Engineer: The target is IscA from Nocardioides, an iron-binding protein of iron-sulfur cluster assembly.

Target sequence: MLALTDNATEIVNKLTEEVPGISALRIATEPDGESLSVSPAEAAAPDDVVLEQDGATIYVDQPASEFLSDKILDGGVDEEGNIQFALGQQA

Starting nanobody, numbered sequentially: QVQLVESGGGVVQAGGSLRLSCAASGSTFGIARMAWYRQAPGNVRRLVAAINVGDGATNYEDSVRGRFTISRDNAENTVSLQMNSLKPEDTAIYYCNVKKRIGPGGIYYDSWGQGTQVTVSS

The predicted pose of the binder on its target:
């Protein structure tokens, strides 16, 4: 199951705060099968996996859930102030 | 993140033209793709046209090819959709979409506008 660092949960919360009425992000597989899309979400889609960690909520579609099952999501703000995510392997 | 403001929607006779515009502001670094989607009543939201920021490549849904033209203003992070030869079946809410790269290996953040109504009357 995908895990989040403390930094990633902080970033998830920042992104959801930008959209009124939204408290979750959704990770979905792009049609090309190789890219991930992250977006604010009002609700999980049918069959989404629900991840709740340290107050952050993420919905994950089935293909992304399988791909991310051994991953850890990290996040941060780069030197120019841009929000960035990164994937690593769980220990 | 990115704030999107759509304009240009309205009511038009069949055979007429409209130009939609969408201005992106806020945290616009890393925008990789800008697009228009539409949603007719009772249907899912579907891609109409997209443009890649890097190479300018465009993609159109078959039903609009040859009638609609997507374009991007290089200086202003503005995407437009010129819609010619409009038909009643083009009636829908049109949404601006921006994909911003926020991670290596193809991680994107999607931002959406509030939508603008286009109504084509016979």
């Amino acid at each position: 199951m995908l895990a989040l660092t403390d930094n990633a949960t902080e970033i998830v919360n920042k992104l959801t705060e930008e959209v009124p009425g939204i408290s979750a992000l959704r990770i979905a597989t792009e049609p090309d099968g190789e890219s991930l899309s992250v977006s604010p979400a009002e609700a999980a889609a049918p069959d989404d996996v629900v991840l709740e960690q340290d107050g952050a909520t993420i919905y994950v579609d089935q293909p992304a859930s399988e791909f991310l099952s051994d991953k850890i999501l990290d996040g941060g703000v780069d030197e120019e102030g841009n929000i960035q995510f990164a994937l690593g392997q769980q220990a | 993140q990115v704030q999107l403001v759509e304009s240009g929607g309205g009511v038009v006779q069949a055979g007429g033209s409209l130009r939609l515009s969408c201005a992106a502001s806020g945290s616009t670094f890393g925008i990789a793709r800008m697009a228009w989607y539409r949603q007719a009543p009772g249907n899912v939201r579907r891609l109409v046209a997209a443009i890649n920021v890097g190479d300018g490549a465009t993609n159109y849904e078959d039903s609009v090819r040859g009638r609609f033209t997507i374009s991007r203003d290089n200086a202003e992070n503005t995407v437009s959709l010129q819609m010619n030869s409009l038909k009643p079946e083009d009636t829908a809410i049109y949404y601006c979409n921006v994909k911003k790269r926020i991670g290596p290996g193809g991680i994107y953040y999607d931002s959406w506008g509030q939508g603008t109504q286009v109504t084509v009357s016979s």

Where is the site?

Analyst: Mainly on two target strands, Ser35 to Pro40 and Gly81 to Leu87, with helical Leu15 and Glu18 and loop residues Glu30, Glu34 and Glu80. The binder's CDR3 pairs backbone to backbone with both strands. All structures and outcomes here are computed predictions, not observations.

Engineer: Substitutions are in the binder, and each step builds on the incumbent, the best design so far. What about Phe29Ser/Lys99Tyr/Pro104Phe/Tyr109Met, across CDR1 and CDR3?

Analyst: The modelled interface deteriorates sharply, and no reliable pose emerges. Originally Lys99 forms a salt bridge with target Glu30, and Tyr109 rests against target Leu15, Val38 and Pro40. Losing either could matter, but blame cannot be assigned.

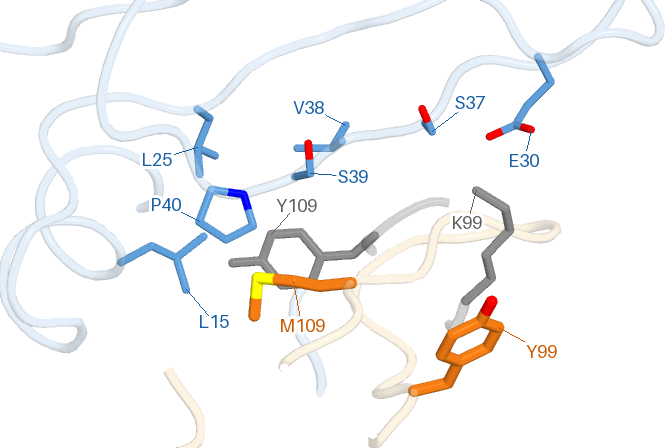
Tyr109Met and Lys99Tyr near Leu15, Glu30 and Val38, with old side chains gray, new ones orange and target residues blue. Dashes in these pictures mark polar contacts in a single prediction; some don't hold up in repeat predictions, and the text doesn't count them.

Engineer: And Gly106Pro/Tyr109Phe, both in CDR3?

Analyst: A large deterioration, with the modelled placement uncertain. Gly106 normally hydrogen-bonds to the backbone of target Leu36. Proline restricts the loop and phenylalanine drops a hydroxyl, but their effects are inseparable here.

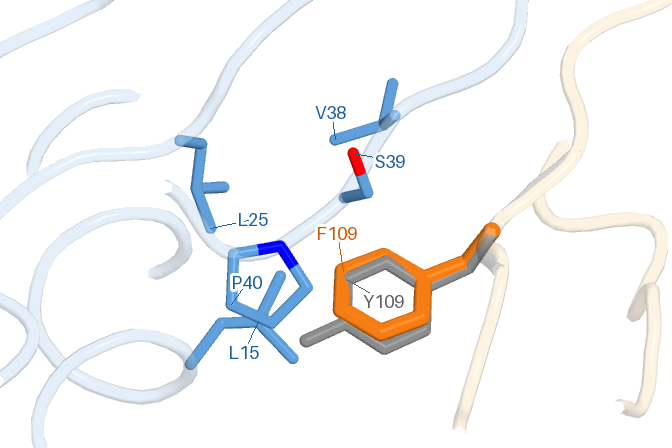
Tyr109Phe beside target Leu15, Val38 and Pro40.

Engineer: Tyr109Leu alone?

Analyst: The modelled interface deteriorates badly. Leucine keeps target Leu15 and Val38 but no longer reaches Pro40. In this loop, that loss seems to outweigh new contacts, including binder Gln1 with target Ile83.

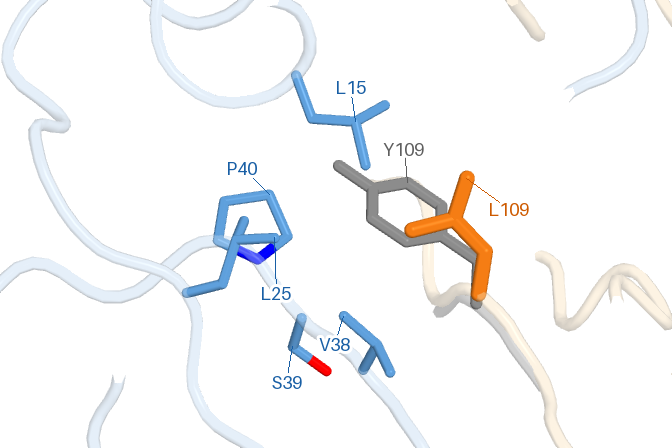
Tyr109Leu beside target Leu15, Val38 and Pro40.

Engineer: What does Tyr108Lys/Tyr109Leu do?

Analyst: It brings a steep deterioration, without a dependable model of the complex. The incumbent's Tyr108 lies against target Ser35 and pairs with the backbone of Leu36 and Val38, so both rings on this paired segment are gone.

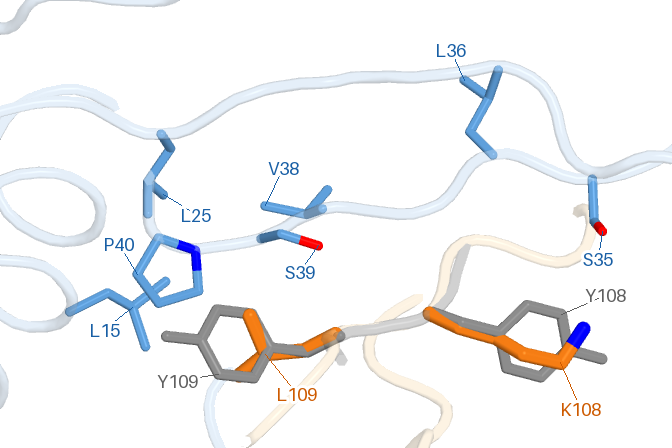
Tyr108Lys and Tyr109Leu along target Ser35 to Pro40.

Engineer: How does Asp110Ala, further along CDR3, fare?

Analyst: The modelled interface deteriorates greatly, and its geometry is unresolved. Alanine removes a like charge near target Glu30, but also the hydrogen bond to Ser37. Polar contact may matter more than that repulsion.

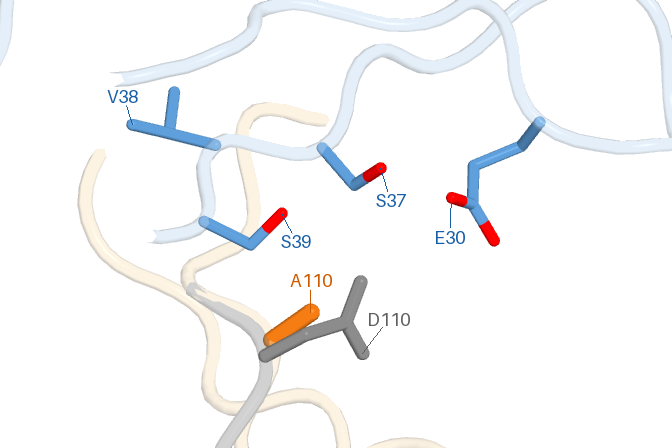
Asp110Ala near target Glu30 and Ser37.

Engineer: And Ser27Gln/Ile102Met, in CDR1 and CDR3?

Analyst: The modelled interface is essentially unchanged, so the incumbent stays. Methionine preserves isoleucine's backbone bond and packing with target Phe85 and adds Ile83, while glutamine only grazes Gly81 to Ile83. Extra contact brings no evident gain.

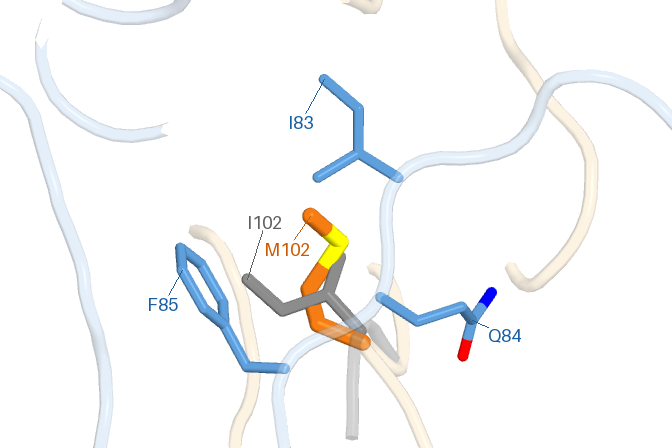
Ile102Met beside target Ile83 and Phe85.

Engineer: What about Phe29Gln/Gly103Trp/Tyr108Leu/Tyr109Leu?

Analyst: The deterioration is severe, and the model finds no convincing arrangement. Both tyrosines go again, and bulky tryptophan replaces a glycine skimming target Gln84 and Phe85. Crowding is possible but unproven.

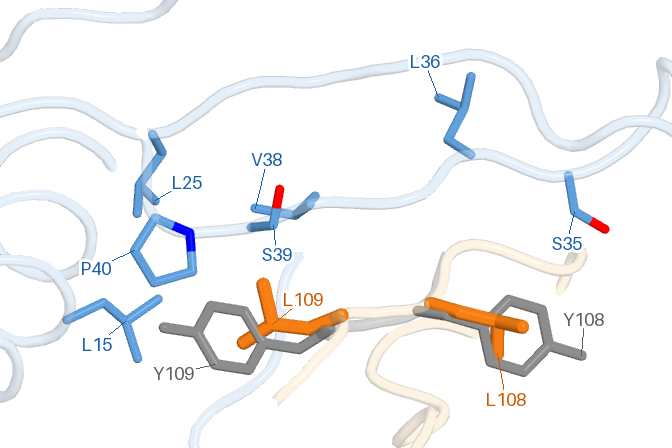
Tyr108Leu and Tyr109Leu, overlaid on the earlier design's pose, near target Leu15, Ser35 and Val38.

Engineer: Phe29Leu/Ile102Leu/Gly106Asp/Asp110Glu?

Analyst: The modelled interface deteriorates. Leu29 still touches target Asn82, and Asp106 adds contact with Ser35. However, Leu102 loses the backbone bond to Phe85 and Glu110 the hydrogen bond to Ser37, either of which could explain it.

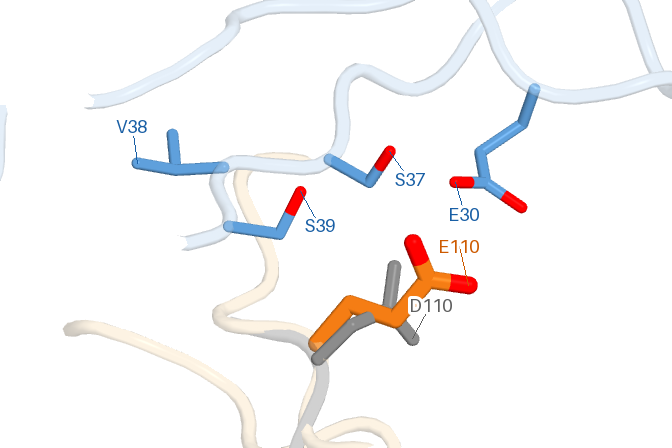
Asp110Glu near target Glu30 and Ser37.

Engineer: What happens with Ser27Lys/Phe29Asn, both in CDR1?

Analyst: The modelled interface improves, making this the incumbent. Ser27 only brushed target Asn82, whereas Lys27 settles against Gly81. Asn29 trades the ring's packing on Asn82 for light contact there and with Glu80. Binder Lys100 gains a hydrogen bond to Asn82, and Gln1 meets Ile83. Polar, positive side chains plausibly suit this acidic stretch, though neither substitution is isolated.

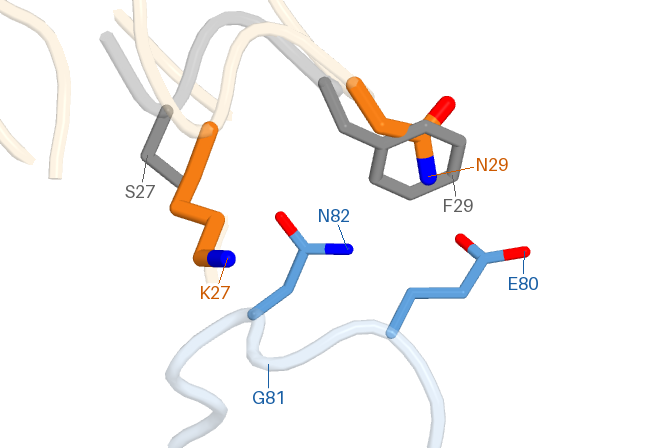
Ser27Lys and Phe29Asn beside target Glu80, Gly81 and Asn82.

Engineer: From there, Lys100Arg/Gly106Ala/Tyr108Phe/Asp110Tyr?

Analyst: A marked deterioration, leaving no trustworthy pose. This alters the lysine bonded to target Asn82 and much of the segment paired with Leu36 and Val38, so the cause is unclear.

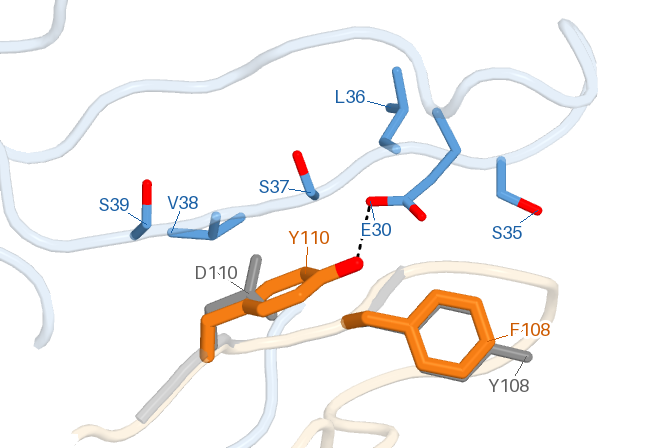
Asp110Tyr and Tyr108Phe near target Glu30, Ser35 and Ser37.

Engineer: And Lys99Glu/Ile102Thr/Gly105Glu/Tyr108Met?

Analyst: The modelled interface deteriorates heavily, and docking is uncertain. Glutamates replace the salt-bridge partner of target Glu30 and a glycine near Glu34. Repulsion is plausible, but the side chains against Phe85 and Ser35 change too.

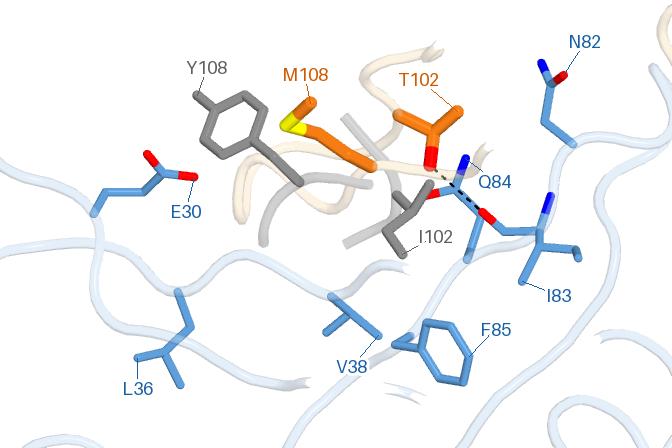
Tyr108Met and Ile102Thr near target Leu36, Val38 and Phe85.

Engineer: Gly105Asn by itself, in the CDR3 turn?

Analyst: The modelled interface deteriorates. A faint contact with target Glu34 becomes an equally faint one with Leu87. Perhaps the turn gives up glycine's flexibility without gaining a hydrogen bond.

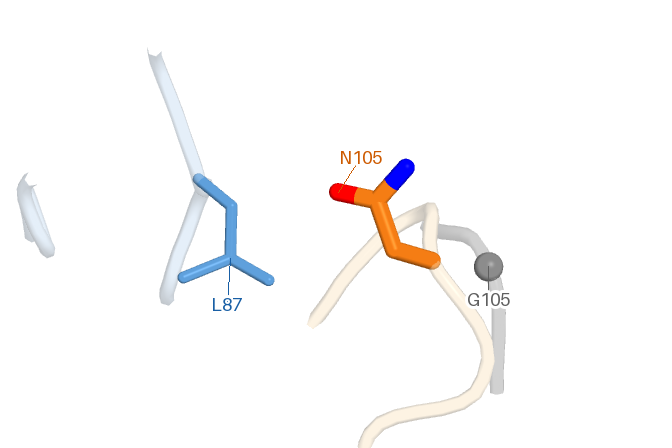
Gly105Asn near target Leu87.

Engineer: What about Tyr108Lys alone?

Analyst: It causes a large deterioration in the model. Lysine keeps the backbone pairing but loses the packing against target Ser35, and binder Gly106 loses its bond to Leu36. The ring may help seat the neighbouring turn.

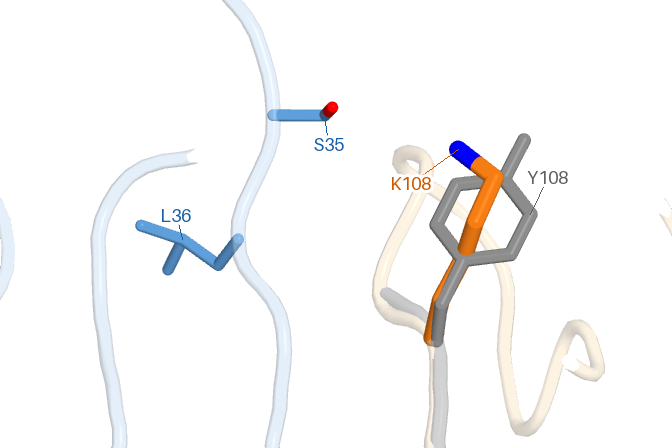
Tyr108Lys beside target Ser35 and Leu36.

Engineer: And Asp110Tyr alone?

Analyst: The modelled interface holds about level, and the incumbent remains. Tyrosine gives up the hydrogen bond to target Ser37 but lies against it and Glu30, hydrogen-bonding to the latter. Given alanine's result, this position seems to need polar contact rather than negative charge.

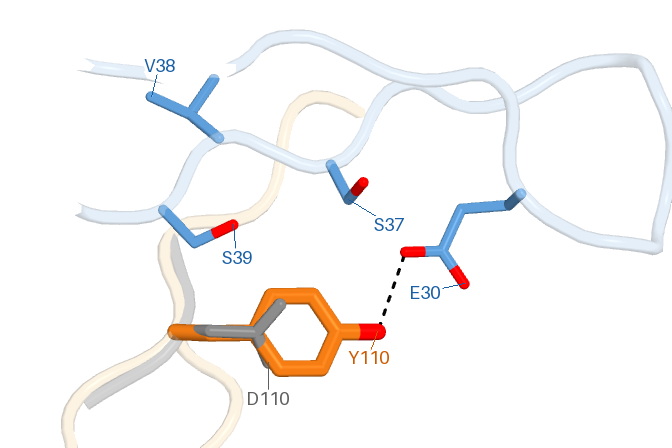
Asp110Tyr near target Glu30 and Ser37.

Engineer: How does Tyr109Val do?

Analyst: The modelled interface deteriorates drastically, with no settled pose. Valine is probably too short to cover the hydrophobic patch of target Leu15, Val38 and Pro40.

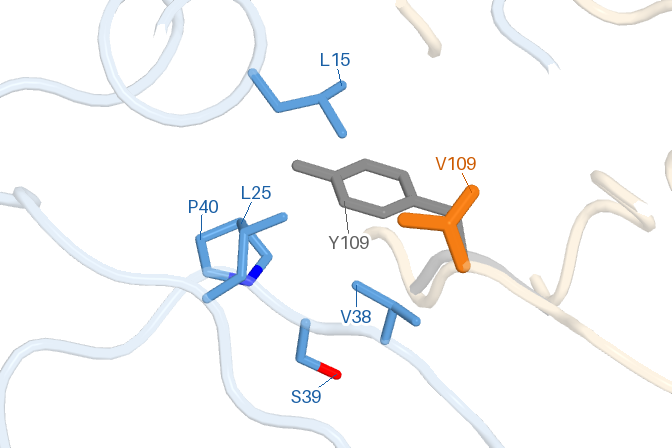
Tyr109Val beside target Leu15, Val38 and Pro40.

Engineer: Tyr108Ser?

Analyst: A major deterioration in the model. Serine retains the strand pairing and adds a hydrogen bond to target Leu36's backbone, yet loses Ser35. As with lysine, backbone bonds apparently cannot make up for the ring.

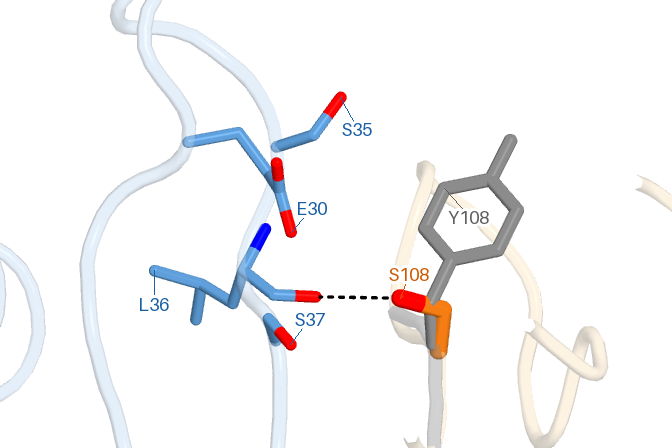
Tyr108Ser beside target Ser35 and Leu36.

Engineer: What about Ile102Val?

Analyst: The modelled interface improves, and this becomes the incumbent. Valine keeps both the backbone bond and the packing with target Phe85, while binder Asp110 switches its hydrogen bond from Ser37 to Ser39. A smaller, still beta-branched residue may fit the strand better, but the contacts hardly explain the gain.

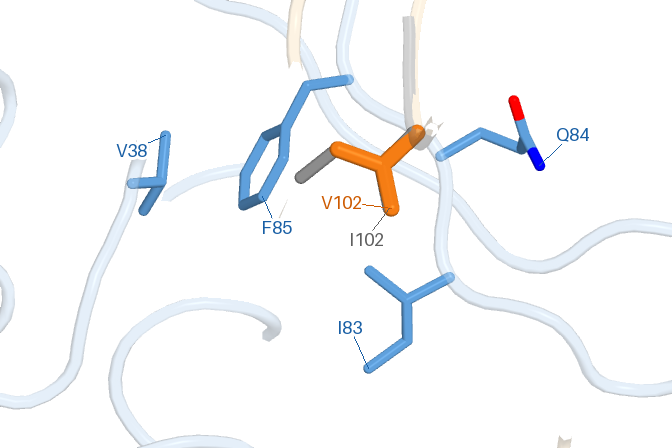
Ile102Val beside target Ile83 and Phe85.

Engineer: And Lys99Thr/Tyr109Ile?

Analyst: The modelled interface deteriorates sharply, and the binder cannot be placed reliably. Threonine cannot form the salt bridge to target Glu30, and isoleucine offers the Leu15 patch less surface than tyrosine. Either might be responsible.

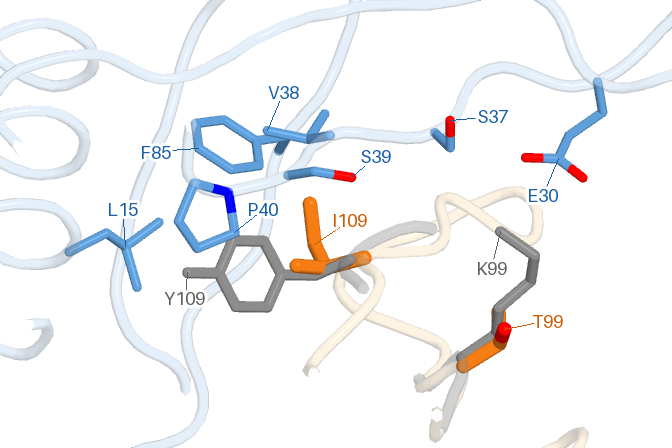
Tyr109Ile and Lys99Thr, overlaid on the earlier design's pose, near target Leu15, Glu30 and Val38.

Engineer: What about Asn52Arg/Gly105Asn/Gly106Pro/Tyr109Leu, in CDR2 and CDR3?

Analyst: The modelled interface improves, giving a new incumbent. Position 52 has no stable target contact before or after. Asn105 leaves target Glu34 to rest against Leu87 and hydrogen-bond to its backbone. Pro106 keeps the Leu36 bond and adds Ser35, while Leu109 covers Leu15 and Val38 without Pro40. Binder Gly103 and Pro104 engage target Gln84 and Ala86, and Asp110 is no longer near Glu30, although Val102 and Ile107 stop packing against Phe85.

Gly105Asn and Tyr109Leu each hurt alone, so context matters. Proline may shape the turn to accommodate them, but no variant isolates that.

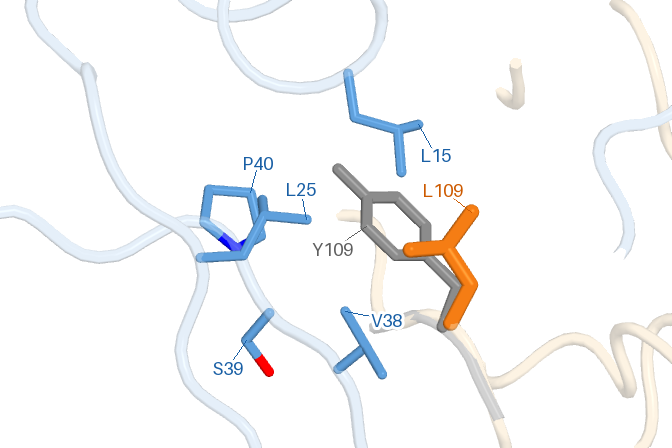
Tyr109Leu beside target Leu15, Val38 and Pro40.

Engineer: Which design is best overall?

Analyst: That one, carrying Ser27Lys/Phe29Asn/Asn52Arg/Ile102Val/Gly105Asn/Gly106Pro/Tyr109Leu. Its modelled interface is confidently placed and greatly improved over the start.

Final sequence: QVQLVESGGGVVQAGGSLRLSCAASGKTNGIARMAWYRQAPGNVRRLVAAIRVGDGATNYEDSVRGRFTISRDNAENTVSLQMNSLKPEDTAIYYCNVKKRVGPNPIYLDSWGQGTQVTVSS

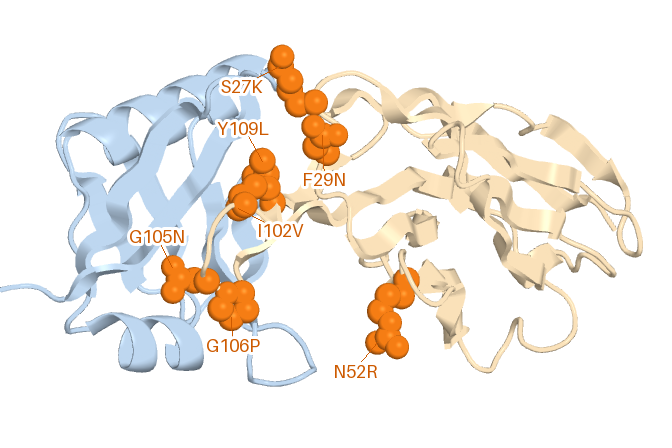
The whole final complex, with the target pale blue, the binder pale orange and side chains differing from the start as orange spheres.

Engineer: So what does this target want from a binder?

Analyst: The predictions favor a CDR3 paired with both target strands: binder position 102 with Phe85, and 106, 108 and 110 with Leu36 and Val38. They favor compact valine at 102, tyrosine at 108 against Ser35, and a side chain capable of hydrogen bonding at 110. Position 109 needs hydrophobic bulk over Leu15 and Val38, meaning tyrosine, or leucine in the company of Arg52, Asn105 and Pro106.

Around that core, the favored design has binder Lys99 opposite target Glu30, Lys100 bonded to Asn82, polar Lys27 and Asn29 bonded to Glu80, and framework Gln1 reaching Glu18 and Ile83.

The predictions argue against lysine or serine at 108, alanine at 110 and shrinking 109 on its own. Replacing Lys99 also looks risky, though it only ever changes alongside other positions.